Researcher: The target is a gammaproteobacterial NADPH-flavin oxidoreductase: MNPILEAQSSHRSIRQYTDKPIDESQLHRLIQCAQGAASSSFIQAYSLVQVTNKTNRQTIAALAGGQKWIESAAEFLIICADLSRVEYACIEQGFGALEGNTEHFITSTVDAALFAQNLMLGAESEGLGAVFIGGIRNDTNQIAELLNLPDQVYPVFGLCLGWPDAEPDLKPRLPVNVILHKDRYDNTRCETDVKAYDAQMEDYYQSRSGSQKNSNWSEQTAAAVQTKKREHMLSFLQERGFLKR

The starting nanobody, numbered sequentially, is: EVQLLESGGGEVQPGGSLRLSCAASGFTDSQAASSWYRQAPGKQREWVSTIGYDGDTYYAESVKGRFTISRDNAKNTLYLQMSSLRAEDTAVYYCAKVPATDDDDDDMAFHFLYWGQGTLVTVKP

Modelled complex:
């Protein structure tokens, strides 16, 4: 298996880091390489906020639910979907301001996610560990205020980067034949596929080297989606110029 | 099922003190990161304070020095000691809990936040 495929298939989120810093030149090179990610129509609708202020990191860690690795990471970045440069370009070309089309929410969010995943893979290829932080969406108004985010910009998730000080087990993914459909979506296998994966995940949770538990994918997933609704997100996004039409 | 029940609200004069409690049931991680939020009439819910699983405490600037968050793991109860209360502290106060994350989860984006029903604090003008 080539080094890229090996890195992709071996990813584990890292939440413990050494004290070693990341050189600013290394970070800039990783970001430049990550910009090789595909983007919709070459729009590149993303921005990063590098959070170096310790007090701000403490506040963000608290807002994200007490995630201390936000404080201990060598680098902590807020990944934003960013249509502000796009709006500038539209105005300069005589088309006026953006109108909040859902299409542009989708493309800017996808642009940001593709870029961020490319950044994480590049960082891991150089021996860094990483984890995405969705908890920054627990209170997006306060995050936006803290970071002075303008209209047409919203925080998608955070990214911690650091030199690893842990080696967690590799968590099984859904089998390829569960997620890959030939020619047509086939949902007739859903019950069988989910039951098989739940059994696999029960074995994983009982045999892993970390803390063990009696659980499965269905239990964890149902709890996650039924409790993590973040009902403020629609109004927040609309106030920022997204999802208006 | 997880249930969070706030208590200890009431009316108080400016400069007074109150102690809020949040009793948790059905929640197996007594050391889970826990937070207090508040919502004043006609305003958005705002963060007040957090205590992490390791006991570190965090405060919004508006309450720093006046409020103290703590917990009793044996009783599975979260506390907020409020002092030097002001009219702008009038709000419904909610507790929230975040389950502990597994060391090998790729899904830190799915951090849960359970909410109580709230307890009213009124600081007279």
């Amino acid at each position: 298996m080539n080094p890229i495929l090996e890195a992709q298939s071996s990813h584990r989120s890292i939440r413990q880091y050494t004290d070693k810093p990341i050189d600013e030149s290394q970070l800039h090179r990783l970001i430049q390489c990550a910009q090789g990610a595909a983007s919709s129509s070459f729009i590149q609708a993303y921005s990063l906020v590098q959070v170096t202020n310790k007090t701000n990191r403490q506040t963000i860690a608290a807002l994200a639910g007490g995630q201390k690795w936000i404080e201990s990471a060598a680098e902590f970045l807020i990944i934003c979907a960013d249509l502000s440069r796009v709006e500038y370009a539209c105005i300069e070309q005589g088309f006026g301001a953006l109108e909040g089309n859902t299409e542009h929410f989708i493309t800017s969010t996808v642009d940001a996610a593709l870029f961020a995943q490319n950044l994480m893979l590049g960082a891991e290829s150089e021996g860094l560990g990483a984890v995405f932080i969705g908890g920054i969406r627990n209170d997006t108004n306060q995050i936006a205020e803290l970071l002075n985010l303008p209209d047409q910009v919203y925080p998608v998730f955070g990214l911690c980067l650091g030199w690893p000080d842990a080696e967690p087990d590799l968590k099984p993914r859904l089998p390829v034949n569960v997620i890959l459909h030939k020619d047509r979506y086939d949902n007739t296998r859903c019950e069988t596929d989910v039951k098989a994966y739940d059994a696999q995940m029960e074995d994983y949770y009982q045999s892993r080297s970390g803390s063990q538990k009696n659980s499965n994918w269905s239990e964890q997933t149902a709890a996650a989606v039924q409790t993590k609704k973040r009902e403020h997100m629609l109004s927040f996004l609309q106030e920022r110029g997204f999802l208006k039409r | 099922e997880v249930q969070l029940l706030e208590s200890g609200g009431g009316e108080v004069q400016p400069g007074g003190s109150l102690r809020l409690s949040c009793a948790a049931s059905g929640f197996t991680d007594s050391q889970a990161a826990s937070s207090w939020y508040r919502q004043a009439p006609g305003k958005q819910r705002e963060w007040v304070s957090t205590i992490g699983y390791d006991g570190d405490t965090y405060y919004a600037e508006s309450v720093k020095g006046r409020f103290t968050i703590s917990r009793d793991n044996a009783k599975n109860t979260l506390y907020l000691q409020m002092s030097s209360l002001r009219a702008e502290d009038t709000a419904v106060y909610y507790c929230a809990k975040v389950p502990a994350t597994d060391d090998d989860d790729d899904d830190m984006a799915f951090h849960f936040l359970y909410w109580g029903q709230g307890t009213l604090v009124t600081v007279k003008p």

Modeller: All structures and outcomes here are computed predictions; nothing has been measured.

Researcher: The first step makes binder replacements Tyr58Arg and Leu113Phe. In CDR2, Tyr58 rests against target Gln58 and Ala62 and hydrogen-bonds to Glu71; in CDR3, Leu113 grazes target Thr227. Does the pair improve recognition?

Modeller: No, predicted recognition worsens. No reliable pose emerges, so the loss of the tyrosine's contacts is only a possible cause.

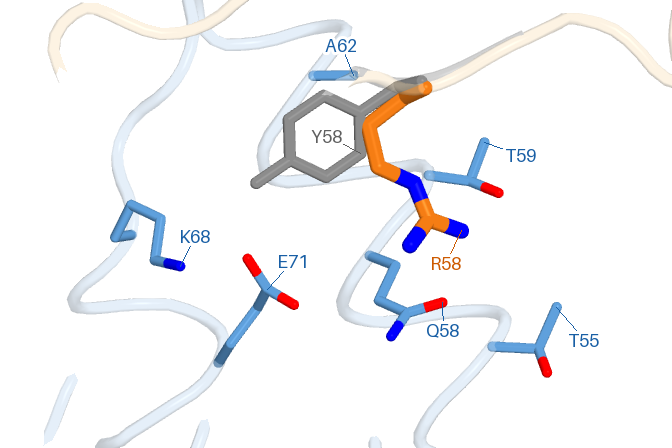
Tyr58Arg overlaid on the earlier pose near target Gln58, Ala62 and Glu71, with the old side chain gray, the new orange and target residues blue. Here and below, any dashes link polar atoms that lie close in one sampled model; the text follows the consensus of the predictions, so the two can differ.

Researcher: Would you expect Tyr58Lys with Met108Phe to help engagement? The binder's Met108, in CDR3, lies against target Arg15.

Modeller: No, they should hinder it. The binder's placement is uncertain, and either replacement could be responsible.

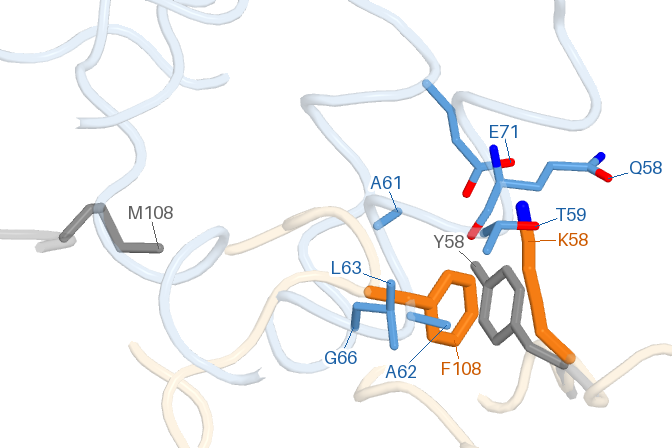
Tyr58Lys and Met108Phe overlaid on the earlier pose, with target Gln58, Ala62 and Glu71.

Researcher: In CDR3, Val98 brushes target Gly65, while Asp104 hydrogen-bonds to target Tyr204 and pairs with Arg208. Is the Val98Glu, Asp104Ile variant stronger or weaker than the best design so far?

Modeller: A weaker binder, as modelled, with no dependable pose. Isoleucine cannot make either polar side-chain contact, which may contribute.

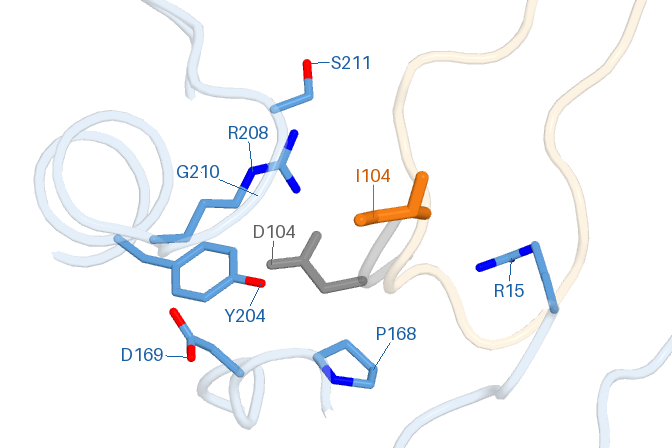
Asp104Ile, with target Tyr204 and Arg208.

Researcher: Binder Asp106 hydrogen-bonds to target Ser13 and forms a salt bridge with Arg173. Suppose Asp106Phe and Met108Glu were present. Would this be a poorer binder?

Modeller: Yes, a poorer one is predicted. Its contacts are unresolved, though removing an arginine's acidic partner is a plausible cost.

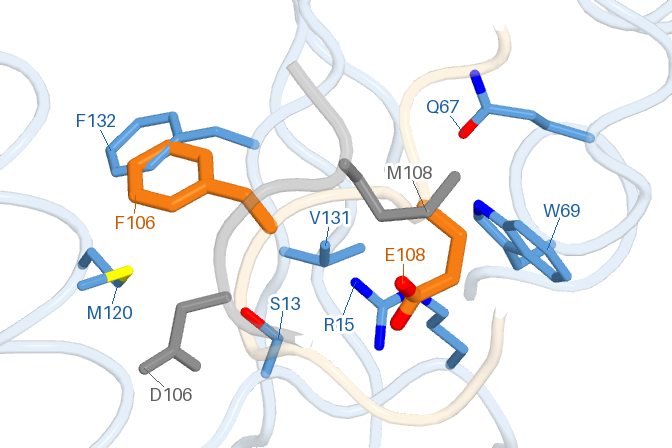
Asp106Phe and Met108Glu overlaid on the earlier pose, with target Ser13 and Arg15.

Researcher: Ala33, in CDR1, skims target Gly65 and Gly66; binder His111 meets target Gln67. Do Ala33Gln and His111Asp make the association less stable?

Modeller: Yes, it is expected to be less stable. Without a trustworthy pose, the contacts cannot say why.

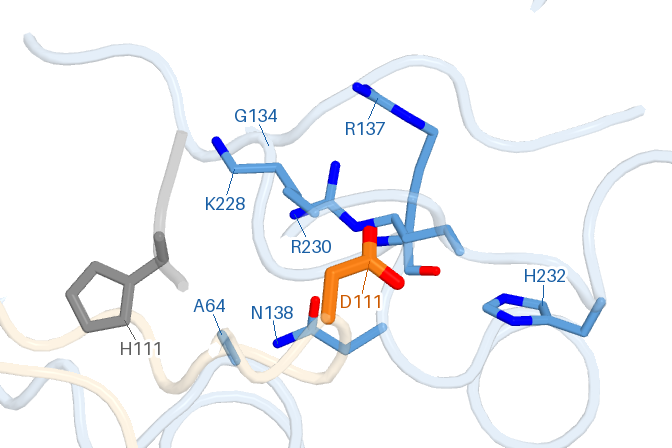
His111Asp overlaid on the earlier pose, with target Arg137, Asn138 and Arg230.

Researcher: Describe the change in predicted affinity from Ala33Ser, beside those target glycines, with Tyr58Arg, which removes the ring lying on target Ala62.

Modeller: Predicted affinity falls, and the pose is unsettled. Both variants carrying binder Arg58 fare worse, casting suspicion on it without isolating it.

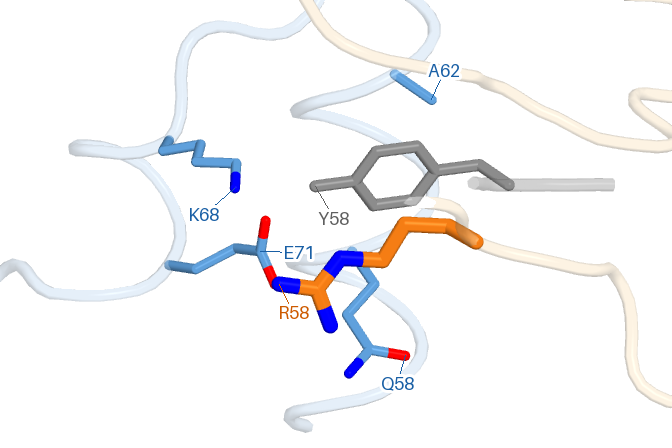
Tyr58Arg, with target Gln58, Ala62, Lys68 and Glu71.

Researcher: Binder Asp54, in CDR2, forms a salt bridge with target Lys68. Does Asp54Leu with Tyr58Gln improve recognition?

Modeller: No, computed recognition worsens, so the starting design remains the best so far. No clear pose results; losing the charge pair, the ring or both may matter.

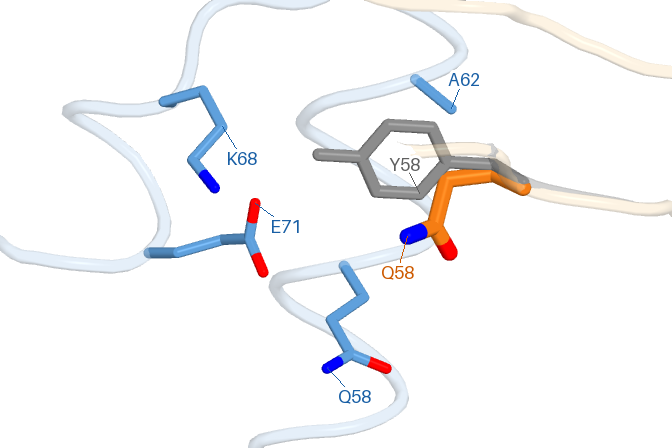
Tyr58Gln overlaid on the earlier pose, with target Gln58, Ala62 and Glu71.

Researcher: In CDR3, Asp107 has no consistent contact, while Phe110 leans on target Lys228 and makes a backbone hydrogen bond to it. Would you expect Asp107Glu and Phe110Asp to help engagement?

Modeller: Yes, they should help greatly, and both carry forward. The pose shifts. Binder Glu107 pairs with target Arg173, its backbone bonding to Ser13 and Arg15. Binder Asp110 forms salt bridges with target Arg137 and Arg230. Longer reach at 107 and a new charge at 110 probably suit these arginines, although binder Asp54 loses its bridge to target Lys68.

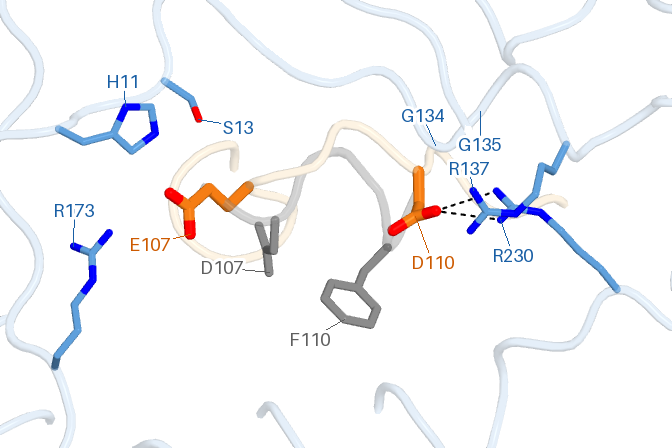
Phe110Asp and Asp107Glu, with target Ser13, Arg137, Arg173 and Arg230.

Researcher: In CDR2, Gly52 has no lasting contact; Tyr53 now touches target Gly66 and Lys68 and hydrogen-bonds to Glu71. Is the Gly52Met, Tyr53Thr variant stronger or weaker than the best design so far?

Modeller: Much stronger, by prediction, and both replacements are kept. Binder Met52 settles against target Ala61, Ala62, Gly66 and Lys68, while Thr53 finds no steady partner. The binder's Asp54 regains its salt bridge. Methionine plausibly supplies nonpolar packing that glycine cannot, but the smaller neighbour may also matter.

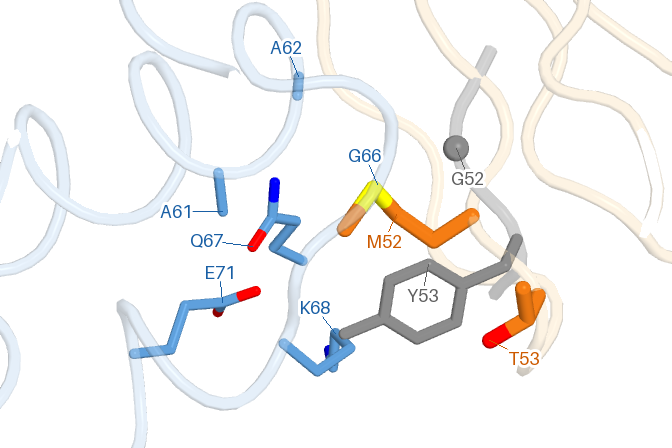
Gly52Met and Tyr53Thr, with target Ala61, Ala62, Gly66 and Lys68.

Researcher: Binder Thr50 touches target Ala62, and Tyr58 now hydrogen-bonds to both target Lys68 and Glu71. With Thr50Tyr and Tyr58Gln, would this be a poorer binder?

Modeller: Yes, poorer in the prediction. Binder Tyr50 covers target Ala62 and Leu63, and the new glutamine bonds to target Thr59. That apparently fails to offset losing Tyr58's hydrogen bonds and some packing by framework Trp47.

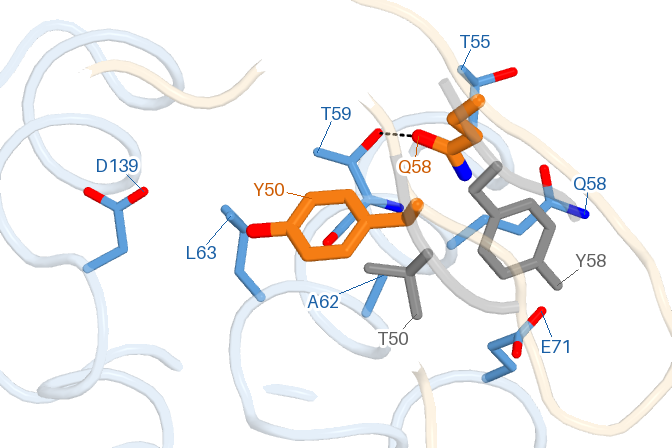
Tyr58Gln and Thr50Tyr, with target Thr59, Ala62 and Leu63.

Researcher: Binder Leu113 now rests on target Asn138. Do Tyr58Glu and Leu113Val make the association less stable?

Modeller: Yes, the modelled association is far less stable. Binder Val113 contacts target Thr227 instead. Glu58 still touches target Gln58 and Ala62 but lacks the tyrosine's hydrogen bonds, and its charge may sit poorly near target Glu71.

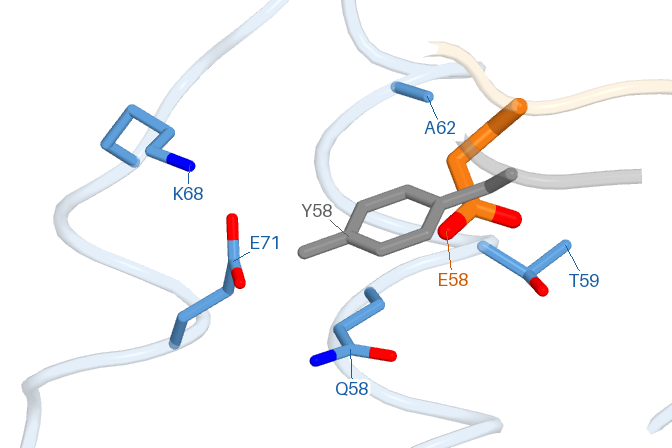
Tyr58Glu, with target Gln58, Ala62, Lys68 and Glu71.

Researcher: How does predicted affinity change with Thr50Leu, beside target Ala62, and Asp110Trp, which replaces the partner of target Arg137 and Arg230?

Modeller: Predicted affinity falls sharply. Binder Leu50 keeps the alanine contact, but Trp110 only grazes target Lys228 and Arg230. Losing the salt bridges is the likelier cause.

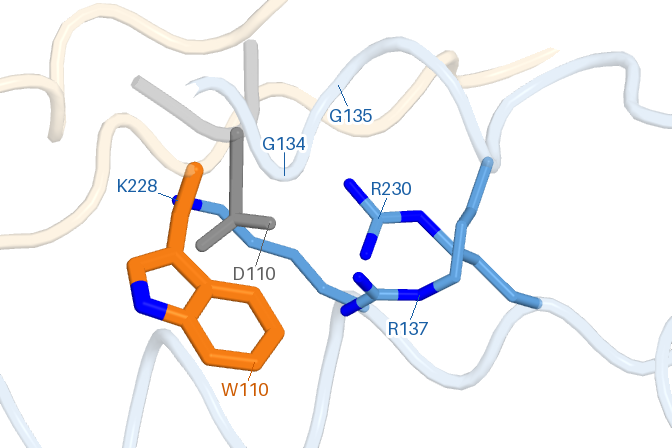
Asp110Trp, with target Arg137, Lys228 and Arg230.

Researcher: Binder Glu107 engages target His11, Ser13 and Arg173. Do Glu107Asp and Asp110Phe, restoring the original residues, improve recognition?

Modeller: No, predicted recognition worsens greatly. The binder shifts, with Asp107 pairing with target Lys228 instead. Phe110 touches target Gln67 and makes backbone hydrogen bonds, but no salt bridges. The Glu107 and Asp110 combination thus seems important even with the remodelled CDR2.

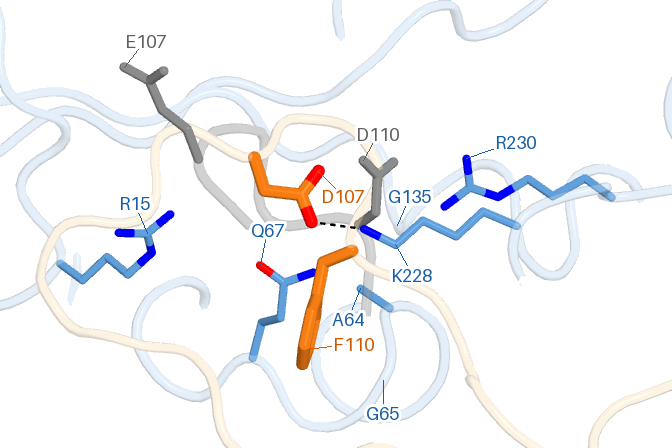
Asp110Phe and Glu107Asp, with target Gln67, Lys228 and Arg230.

Researcher: Would you expect Tyr58His and Asp110Glu to help engagement? They keep a ring by target Ala62 and an acid by target Arg230.

Modeller: No, they should hinder it. Binder His58 retains some packing but loses the hydrogen bonds; Glu110 pairs with target Arg230 but no longer Arg137. Geometry seems to matter alongside chemical class.

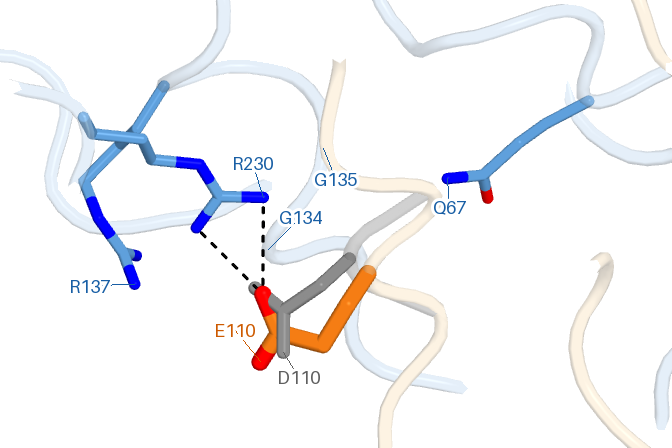
Asp110Glu, with target Gly135, Arg137 and Arg230.

Researcher: Binder Asp104 now contacts target Lys171, Tyr204 and Arg208. Is the Tyr58Thr, Asp104Gln variant stronger or weaker than the best design so far?

Modeller: Far weaker, as computed. Binder Thr58 makes no steady contact. Gln104 bonds to the target backbone at Ser209 and Ser211 but cannot form a salt bridge, and binder Asp102 loses its own. Both sites may contribute.

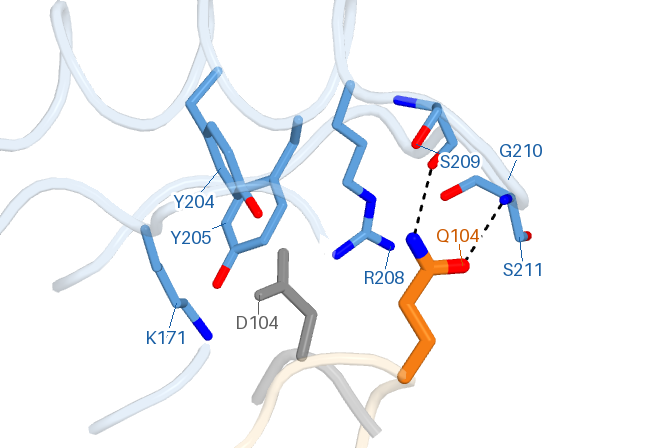
Asp104Gln, with target Tyr204, Arg208, Ser209 and Ser211.

Researcher: Binder Phe112 lies against target Lys228 and Arg230. Suppose Asp110Ser and Phe112Asp were present. Would this be a poorer binder?

Modeller: No, it is predicted to be about as good, and the best design so far stays. Binder Ser110 hydrogen-bonds to target Arg230, while Asp112 takes over the salt bridge to it. The relocated acid may compensate.

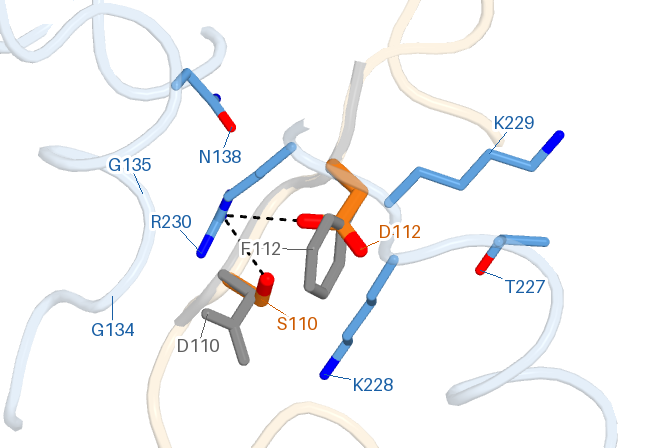
Asp110Ser and Phe112Asp, with target Lys228 and Arg230.

Researcher: Which design is best overall?

Modeller: The one carrying Gly52Met, Tyr53Thr, Asp107Glu and Phe110Asp, predicted to bind far better than the start, with a confidently modelled interface: EVQLLESGGGEVQPGGSLRLSCAASGFTDSQAASSWYRQAPGKQREWVSTIMTDGDTYYAESVKGRFTISRDNAKNTLYLQMSSLRAEDTAVYYCAKVPATDDDDDEMADHFLYWGQGTLVTVKP

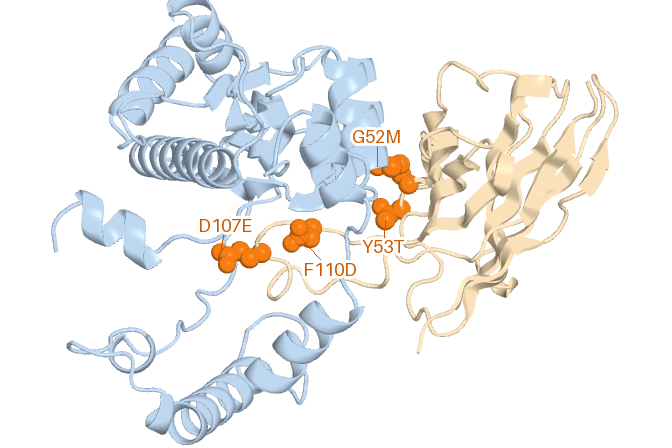
The final complex, with the target pale blue, the binder pale orange and changed side chains as orange spheres.

Researcher: What does this target want from a binder?

Modeller: The predictions favor an acidic CDR3 facing the target's basic residues: binder Asp104 at target Arg208, Glu107 at target Arg173, and Asp110 at target Arg137 and Arg230. In CDR2, they favor nonpolar Met52 against target Ala61 and Ala62, accompanied by the small Thr53, and Tyr58, whose ring and hydroxyl offer both packing and hydrogen bonding.

They argue against large aromatics at binder position 110, removing the acid at 104, or replacing Tyr58. Serine at 110 appears tolerable alongside an acid at 112. Every step changes two residues, so each position's individual contribution remains an inference.